# Substitutions in a nanobody designed against 7,8-dihydroneopterin aldolase

The target was 7,8-dihydroneopterin aldolase from Gammaproteobacteria.

Target sequence: MSDNVFIENIPTQAVIGVHTFEKAAAQKLLVSVEMATDIRQAAETDDIQYALDYDAISRFIDEFVRASRYALLEALAENLAAALFANFAMQSITLRLQKPGAITYTQQVGLLIHRQRPQD

Starting nanobody (numbered sequentially, not by an antibody scheme): DVQLQESGGGSVQAGGSLTLSCTASGLGISRSIMGWYRQAPGKERELIATILDNGGVIYKDSVQGRFIITRDNTGDNTKSTVTLQMNRLKPEDTAVYYCNTVYPGTYRATWGQGTRVTVSS

Predicted starting complex, target first:
């Protein structure tokens, strides 16, 4: 019953992993996010103050990921979801994190998570 | 429960420095993401600096190079102190500054009451 907005394939990079070679250089990532939000007030008023700011969210994701140094992609995703809920108004988040060309016989591997904003 | 206490606000002349402090306590607090936000009169609250549990830092462009966020955790992981060193302050930095914490997994966020910073020309 909810409207979703989405941003696909944000190009970013992060240091991920536990091995010395993984920590020496950032790995490229693609991040996609789908967010549940009620768009009706923005649509009725045609006023950007009532809409999710796609540019701000995209920049936030890129900056967060570039600053992160988690061992696991799972930890990166969980912490990114927490930061998004703390800074934006969406009710739920679907995050896809992809490592382009991570293994020799597939083009991408990655993680997909679904999370809801906590209630009191 | 997470408890937050902010301190260090005040008035300074342009070009001066201030240090803000935020002490957070709670079970497993060292795993939280902590940040500083500010709200100038008539403006929306904005994130200015973030520090991750592993020490990564993110700065808003307007404070990059002038503000330094650091974090110190107790060894039992129940207390964390985040410091914001603010240098070369400008009148545009005048705002109420807020600290927050958020835990991954639960997504529970706690906010401080705010500390006022006034920078006069």
């Amino acid at each position: 019953m909810s409207d979703n907005v989405f941003i696909e394939n944000i190009p970013t990079q992060a240091v991920i992993g536990v091995h010395t070679f993984e920590k020496a250089a950032a790995q490229k990532l693609l991040v996609s996010v789908e967010m549940a939000t009620d768009i009706r007030q923005a649509a009725e008023t045609d006023d950007i103050q009532y809409a999710l700011d796609y540019d701000a969210i995209s920049r936030f994701i890129d900056e967060f990921v570039r600053a992160s140094r988690y061992a696991l992609l799972e930890a990166l995703a969980e912490n990114l979801a927490a930061a998004l809920f703390a800074n934006f108004a969406m009710q739920s988040i679907t995050l896809r994190l992809q490592k382009p060309g991570a293994i020799t016989y597939t083009q991408q591997v990655g993680l997909l998570i679904h999370r809801q904003r906590p209630q009191d | 429960d997470v408890q937050l206490q902010e301190s260090g606000g005040g008035s300074v002349q342009a070009g001066g420095s201030l240090t803000l402090s935020c002490t957070a306590s709670g079970l497993g607090i060292s795993r939280s993401i902590m940040g500083w936000y500010r709200q100038a009169p008539g403006k929306e609250r904005e994130l200015i600096a973030t520090i991750l549990d592993n020490g990564g830092v993110i700065y808003k462009d307007s404070v990059q190079g002038r503000f330094i966020i650091t974090r110190d955790n107790t060894g039992d992981n129940t207390k964390s102190t985040v410091t914001l060193q603010m240098n070369r302050l400008k009148p545009e930095d005048t705002a109420v500054y807020y600290c927050n914490t958020v835990y991954p997994g639960t997504y529970r966020a706690t906010w401080g009451q705010g500390t006022r910073v006034t920078v006069s020309s």

All structures and binding outcomes were computed predictions, not measurements.

## Trial 1

The binder received threonine in place of Asn54 (CDR2), serine in place of Tyr103 and phenylalanine in place of Tyr107 (both CDR3). Asn54 had hydrogen-bonded to the backbone of target Arg69, and Tyr103 had grazed target Ala82. Tyr107 had lain against target Glu78, Ala81, Ala82, Phe85, Arg115 and Pro118, hydrogen-bonding to both charged residues.

The variant was predicted to bind better and became the incumbent. Thr54 rested against target Arg69 and Tyr70 without the hydrogen bond, while Ser103 remained peripheral. Phe107 gave up both hydrogen bonds but kept most of the packing, suggesting that this largely nonpolar patch needed no hydroxyl. No single substitution could be credited.

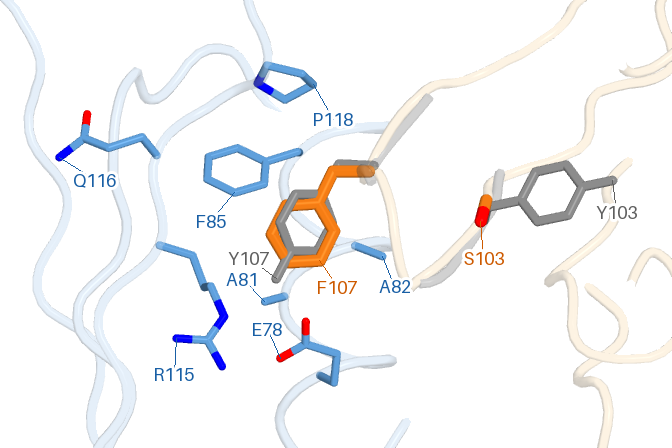
Phenylalanine in place of Tyr107 and serine in place of Tyr103 near target Glu78, Ala82 and Arg115, with old side chains gray, new ones orange and target residues blue. Only one of the repeated predictions is pictured each time, with dashes for its possible hydrogen bonds; only those that persist from model to model count as bonds in the text.

## Trial 2

Arginine was introduced in place of Ile58 (CDR2), and lysine in place of Phe107. Ile58 had contacted target Glu63, Phe64 and Ala67, while Phe107 had covered the patch around target Phe85.

Predicted binding was far worse, and the variant could not be placed reliably. Charged side chains probably suited these hydrophobic contacts poorly, despite the nearby target glutamates.

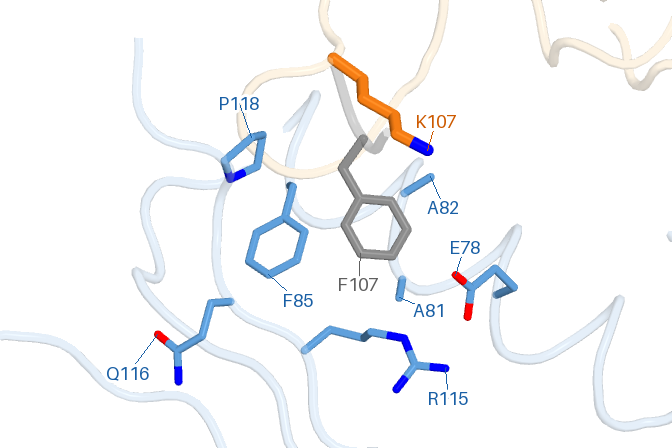
Lysine in place of Phe107, overlaid on the earlier pose near target Glu78, Phe85 and Arg115.

## Trial 3

This trial put serine in place of Thr54 and histidine in place of Arg108 (CDR3). Thr54 had touched target Arg69 and Tyr70. Arg108 had engaged target Pro118, the Gln119 backbone and, through a salt bridge, Asp120.

The modelled interface deteriorated sharply. Ser54, lacking threonine's methyl group, lost contact with target Tyr70. The shorter, mostly neutral His108 only brushed the target loop and formed no salt bridge. Either loss could have contributed.

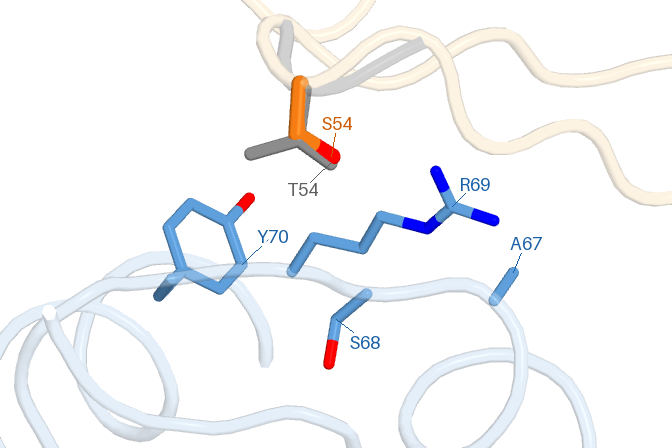
Serine in place of Thr54 beside target Arg69 and Tyr70.

## Trial 4

The substitutions were threonine in place of Ile33 (CDR1) and alanine in place of Val102 (CDR3). Ile33 had contacted target Phe64 and Asn79, and Val102 had met target Ala82.

The modelled interface improved, making this variant the incumbent. Thr33 only skimmed the target, while Ala102 retained its contact. Elsewhere, binder Leu47 met target Phe60, Thr54 hydrogen-bonded to the backbone of target Arg69, and the Gly105 backbone bonded to target Glu78. Smaller side chains may have let the surrounding binder settle more closely.

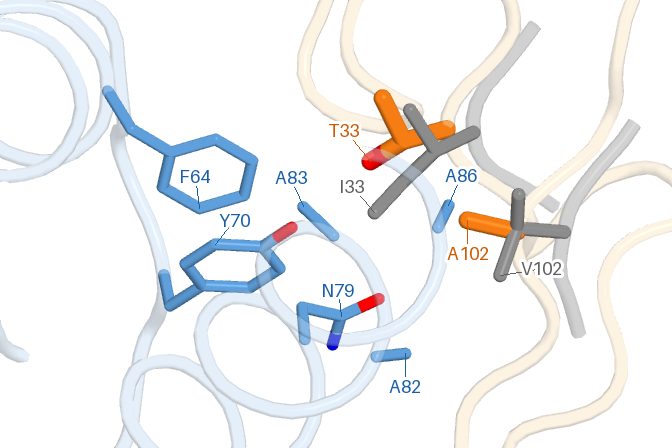
Threonine in place of Ile33 and alanine in place of Val102 near target Phe64, Asn79 and Ala82.

## Trial 5

Glutamine was tested in place of Ala102, with leucine in place of Phe107. Both original residues had touched target Ala82, and Phe107 had also reached target Phe85 and Pro118.

This variant was predicted to bind far worse and had no dependable binding position. Glutamine may have crowded the target helix, or leucine may have covered less surface than the flat ring.

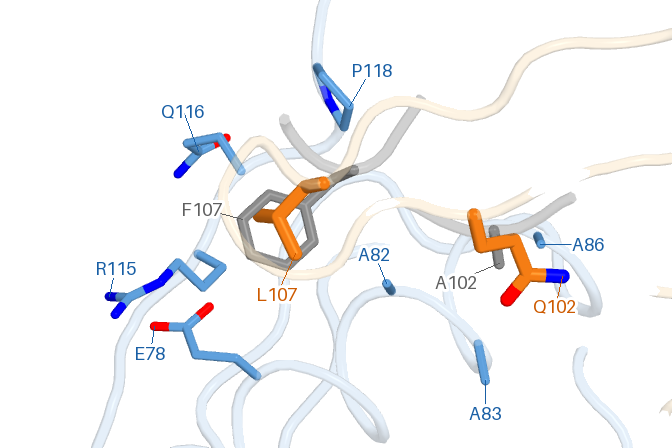
Leucine in place of Phe107 and glutamine in place of Ala102 near target Glu78, Ala82 and Pro118.

## Trial 6

The variant carried asparagine in place of Leu52 (CDR2) and alanine in place of Ser103. Leu52 had sat against target Phe64, Ala67 and Ser68, whereas Ser103 had only grazed target Ala82.

A large deterioration of the modelled interface followed, leaving the pose uncertain. A polar amide at leucine's hydrophobic contact was the likelier cause, although it was not tested alone.

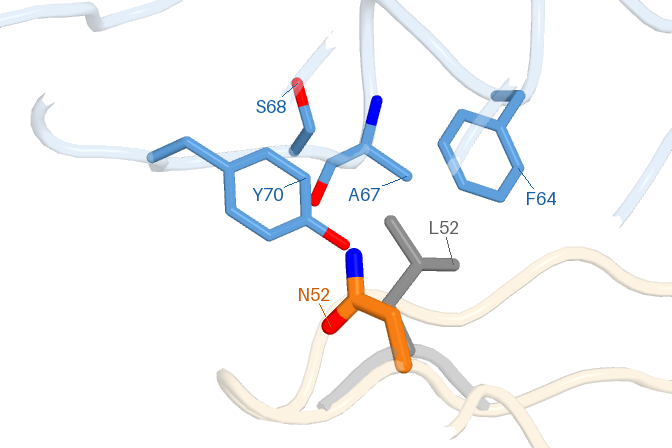
Asparagine in place of Leu52, overlaid on the earlier pose near target Phe64, Ala67 and Ser68.

## Trial 7

Proline in place of Thr54 was combined with aspartate in place of Gly56 (CDR2) and serine in place of Thr106 (CDR3). Thr54 had engaged target Arg69 and Tyr70. Gly56 and Thr106 had lightly touched target Ala67 and Pro118, respectively.

The design was predicted to bind much worse, with no reliable pose. Adding proline and removing glycine both restrict a backbone, so CDR2 may have been distorted.

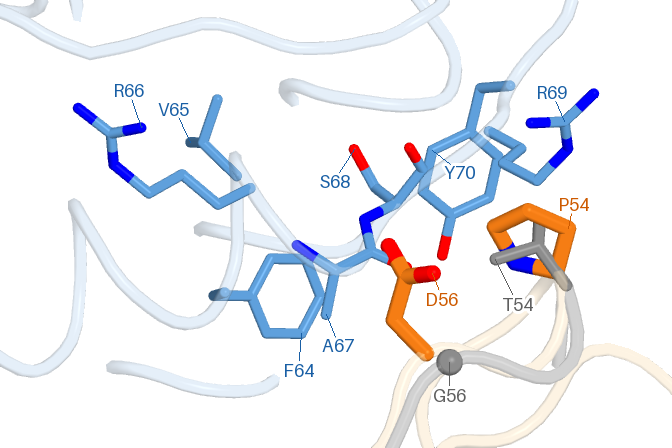
Proline in place of Thr54 and aspartate in place of Gly56, overlaid on the earlier pose near target Ala67, Arg69 and Tyr70.

## Trial 8

Two starting residues returned: isoleucine in place of Thr33 and tyrosine in place of Phe107. Thr33 had skimmed target Phe64, Tyr70 and Asn79, while Phe107 had spanned the patch from target Glu78 to Pro118.

The modelled interface deteriorated greatly. Ile33 regained its contacts, and Tyr107 again hydrogen-bonded to target Glu78 and Arg115. However, Tyr107 lacked phenylalanine's packing against Glu78, and binder Gly105 lost its bond to that residue. Accommodating the hydroxyl may have shifted CDR3.

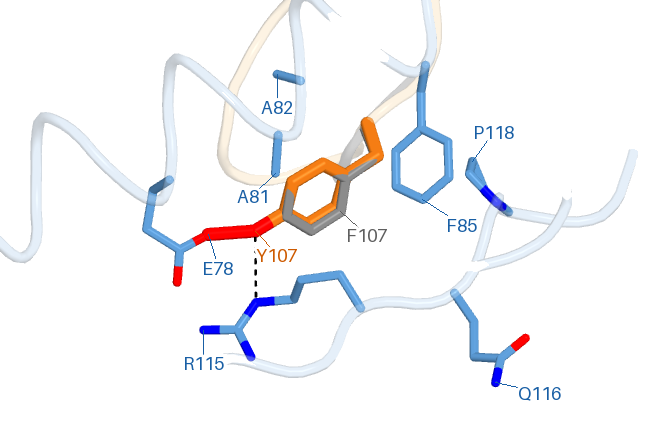
Tyrosine in place of Phe107 near target Glu78, Phe85 and Arg115.

## Trial 9

Asparagine in place of Thr54 accompanied tyrosine in place of Phe107. Thr54 had bonded to the backbone of target Arg69 and touched Tyr70, and Phe107 had lain between target Glu78 and Pro118.

Much worse binding was predicted. Asn54 made only glancing contacts, and its binder neighbour Asp53 lost hold of target Tyr70. Tyr107 behaved as in trial 8. Branched threonine may have held CDR2 against the target loop better than asparagine did.

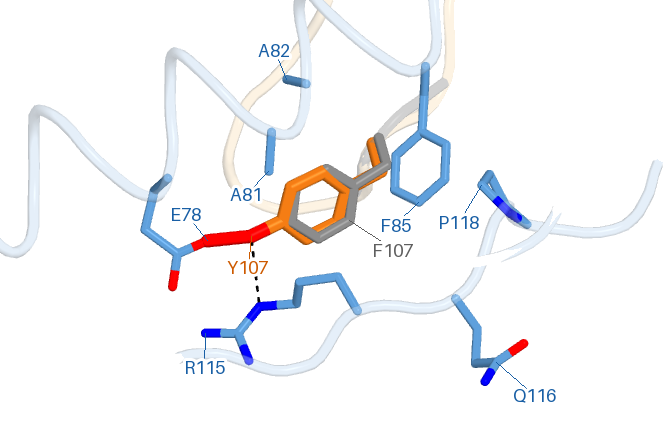
Tyrosine in place of Phe107 beside target Glu78, Ala82 and Arg115.

## Trial 10

This variant had tyrosine in place of Arg31 (CDR1), aspartate in place of Thr54 and alanine in place of Val57 (CDR2). Arg31 and Val57 had brushed target Asn79 and Ala67, respectively, while Thr54 had engaged target Arg69 and Tyr70.

The modelled interface deteriorated severely, and no pose was well supported. Aspartate may have been a poor substitute for threonine's packing even beside a target arginine, though the other substitutions could also have mattered.

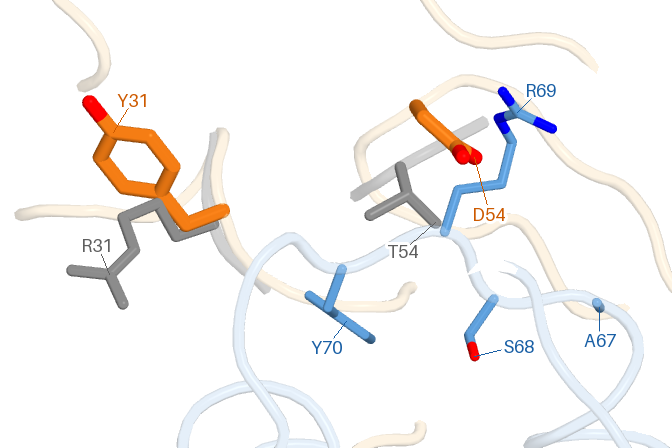
Aspartate in place of Thr54 and tyrosine in place of Arg31, overlaid on the earlier pose with target Ala67, Arg69 and Tyr70.

## Trial 11

CDR3 received leucine in place of Pro104 and histidine in place of Phe107. Pro104 had contacted target Glu78 and Asn79, and Phe107 the adjoining patch around target Phe85.

The pair was predicted to bind far worse. Leu104 kept proline's contacts, but His107 made no consistent contact. Its smaller, more polar ring probably suited the patch poorly, and removing proline may also have loosened the loop.

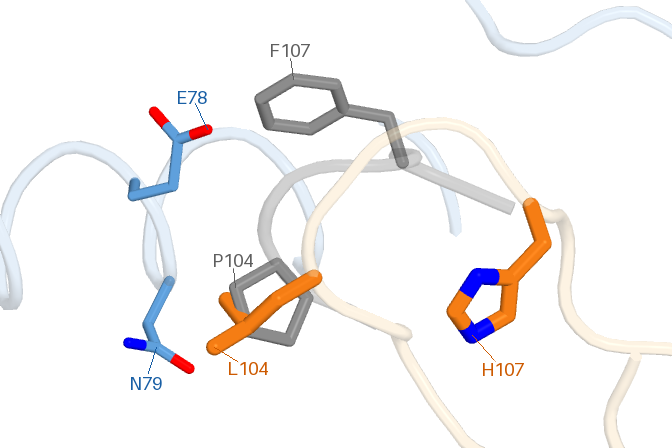
Histidine in place of Phe107 and leucine in place of Pro104 with target Glu78 and Asn79, the earlier binder overlaid on the new pose.

## Trial 12

The substitutions were histidine in place of Ile58, tryptophan in place of Pro104 and isoleucine in place of Thr106. Ile58 had touched target Glu63 and Ala67, Pro104 had met target Glu78 and Asn79, and Thr106 had grazed target Pro118.

Predicted binding became far worse, and the binder's placement was unresolved. Added polarity at position 58 or bulk at position 104 could each have disturbed packing against the target helices.

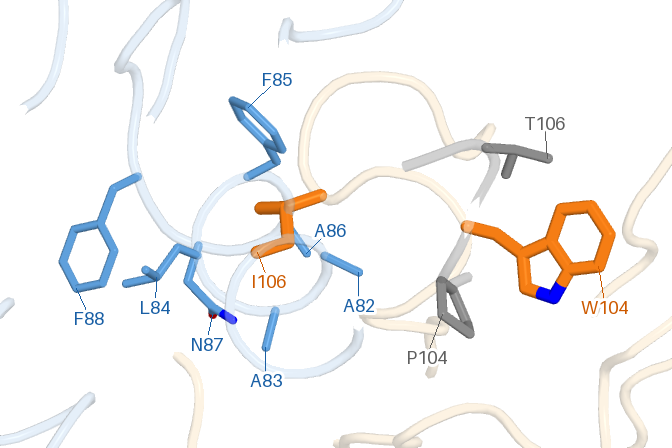
Tryptophan in place of Pro104 and isoleucine in place of Thr106, overlaid on the earlier pose with target Ala82, Phe85 and Ala86.

## Trial 13

Asparagine was introduced in place of Thr33, with tyrosine in place of Phe107. Thr33 had made marginal contacts, including target Asn79, while Phe107 had packed broadly around target Phe85.

The modelled interface deteriorated markedly. Asn33 hydrogen-bonded to target Asn79, and Tyr107 to target Glu78 and Arg115. However, binder Thr54 and Gly105 lost their hydrogen bonds, Ile58 left target Ala67, and binder Asp61 approached the like-charged target Glu63. The new bonds apparently came at the expense of overall fit.

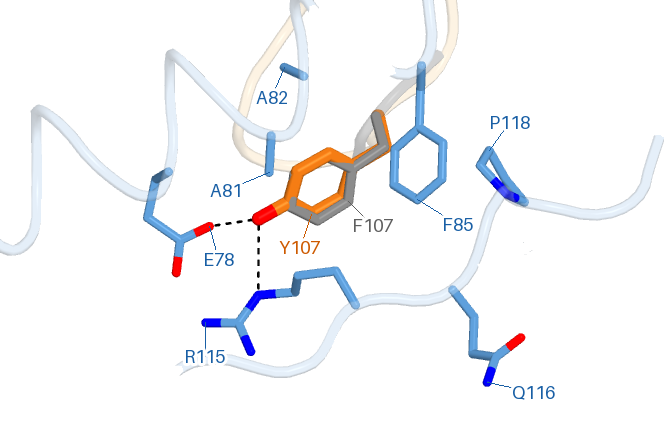
Tyrosine in place of Phe107 near target Glu78, Arg115 and Pro118.

## Trial 14

CDR3 received tyrosine in place of Gly105 and threonine in place of Ala109. The Gly105 backbone had hydrogen-bonded to target Glu78, and Ala109 had touched target Ala86.

This variant was predicted to bind better and replaced the incumbent. Thr109 kept the contact with target Ala86, Tyr105 made no lasting contact, and binder Thr54 lost a hydrogen bond to the backbone of target Arg69. The contacts did not explain the improvement, but they indicated that the Gly105 bond was dispensable.

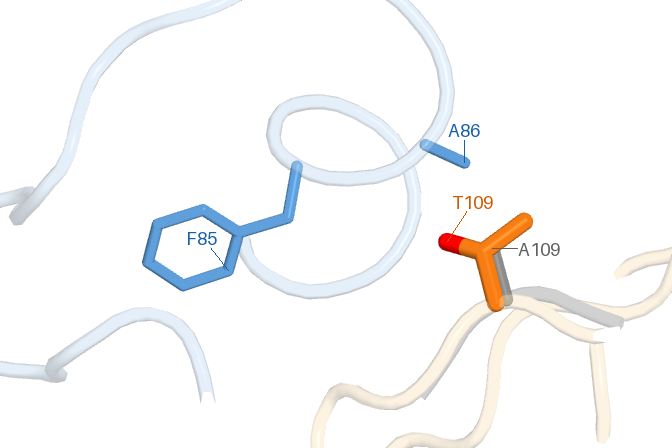
Threonine in place of Ala109 beside target Phe85 and Ala86.

## Trial 15

Glycine was tested in place of both Thr54 and Thr109, with tyrosine in place of Phe107. Thr54 had engaged target Arg69 and Tyr70, Thr109 had touched target Ala86, and Phe107 had covered the patch around target Phe85.

A steep deterioration of the modelled interface resulted. Neither glycine held a contact, and binder Asp53 lost target Tyr70. Tyr107 again exchanged packing against target Glu78 for hydrogen bonds. Removing two side chains probably cost both packing and loop rigidity.

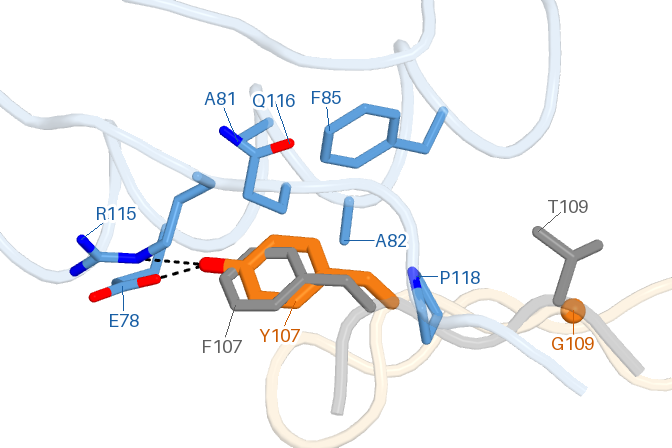
Tyrosine in place of Phe107 and glycine in place of Thr109, with target Glu78, Phe85 and Arg115.

## Final design

The best design came from trial 14 and carried the substitutions of trials 1, 4 and 14. It was predicted to bind far better than the starting nanobody, with a confidently modelled interface.

Final sequence: DVQLQESGGGSVQAGGSLTLSCTASGLGISRSTMGWYRQAPGKERELIATILDTGGVIYKDSVQGRFIITRDNTGDNTKSTVTLQMNRLKPEDTAVYYCNTASPYTFRTTWGQGTRVTVSS

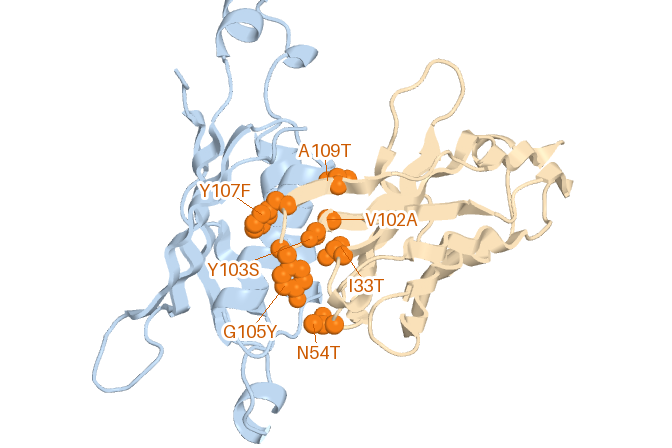
The final complex, with the target pale blue, the binder pale orange and side chains differing from the start as orange spheres.

## What the predictions favored

Because substitutions were always combined, single-position preferences remained inferences.

In CDR3, the predictions favored a nonpolar aromatic ring, Phe107, on the target patch around Ala82, Phe85 and Pro118. Every variant with lysine, leucine, histidine or restored tyrosine there fared far worse, despite tyrosine's extra hydrogen bonds. Compact Ala102, Pro104 and Thr109 lay along the target helix from Glu78 to Ala86, and positively charged Arg108 paired with target Asp120.

In CDR2, the predictions favored hydrophobic Leu52 and Ile58 against target Phe64 and Ala67. Asp53 hydrogen-bonded to target Tyr70, and small, branched Thr54 fitted against target Arg69 and Tyr70. In CDR1, the lightly contacting Thr33 accompanied the best results.

Three untested framework residues completed the interface: binder Tyr37 hydrogen-bonded to target Asn87, Leu47 contacted target Phe60, and Asp61 formed a salt bridge with target Arg59.

The predictions argued against polar or charged residues at binder positions 52, 58 and 107, added bulk at 102 and 104, replacing Thr54, and trading packing for hydrogen bonds.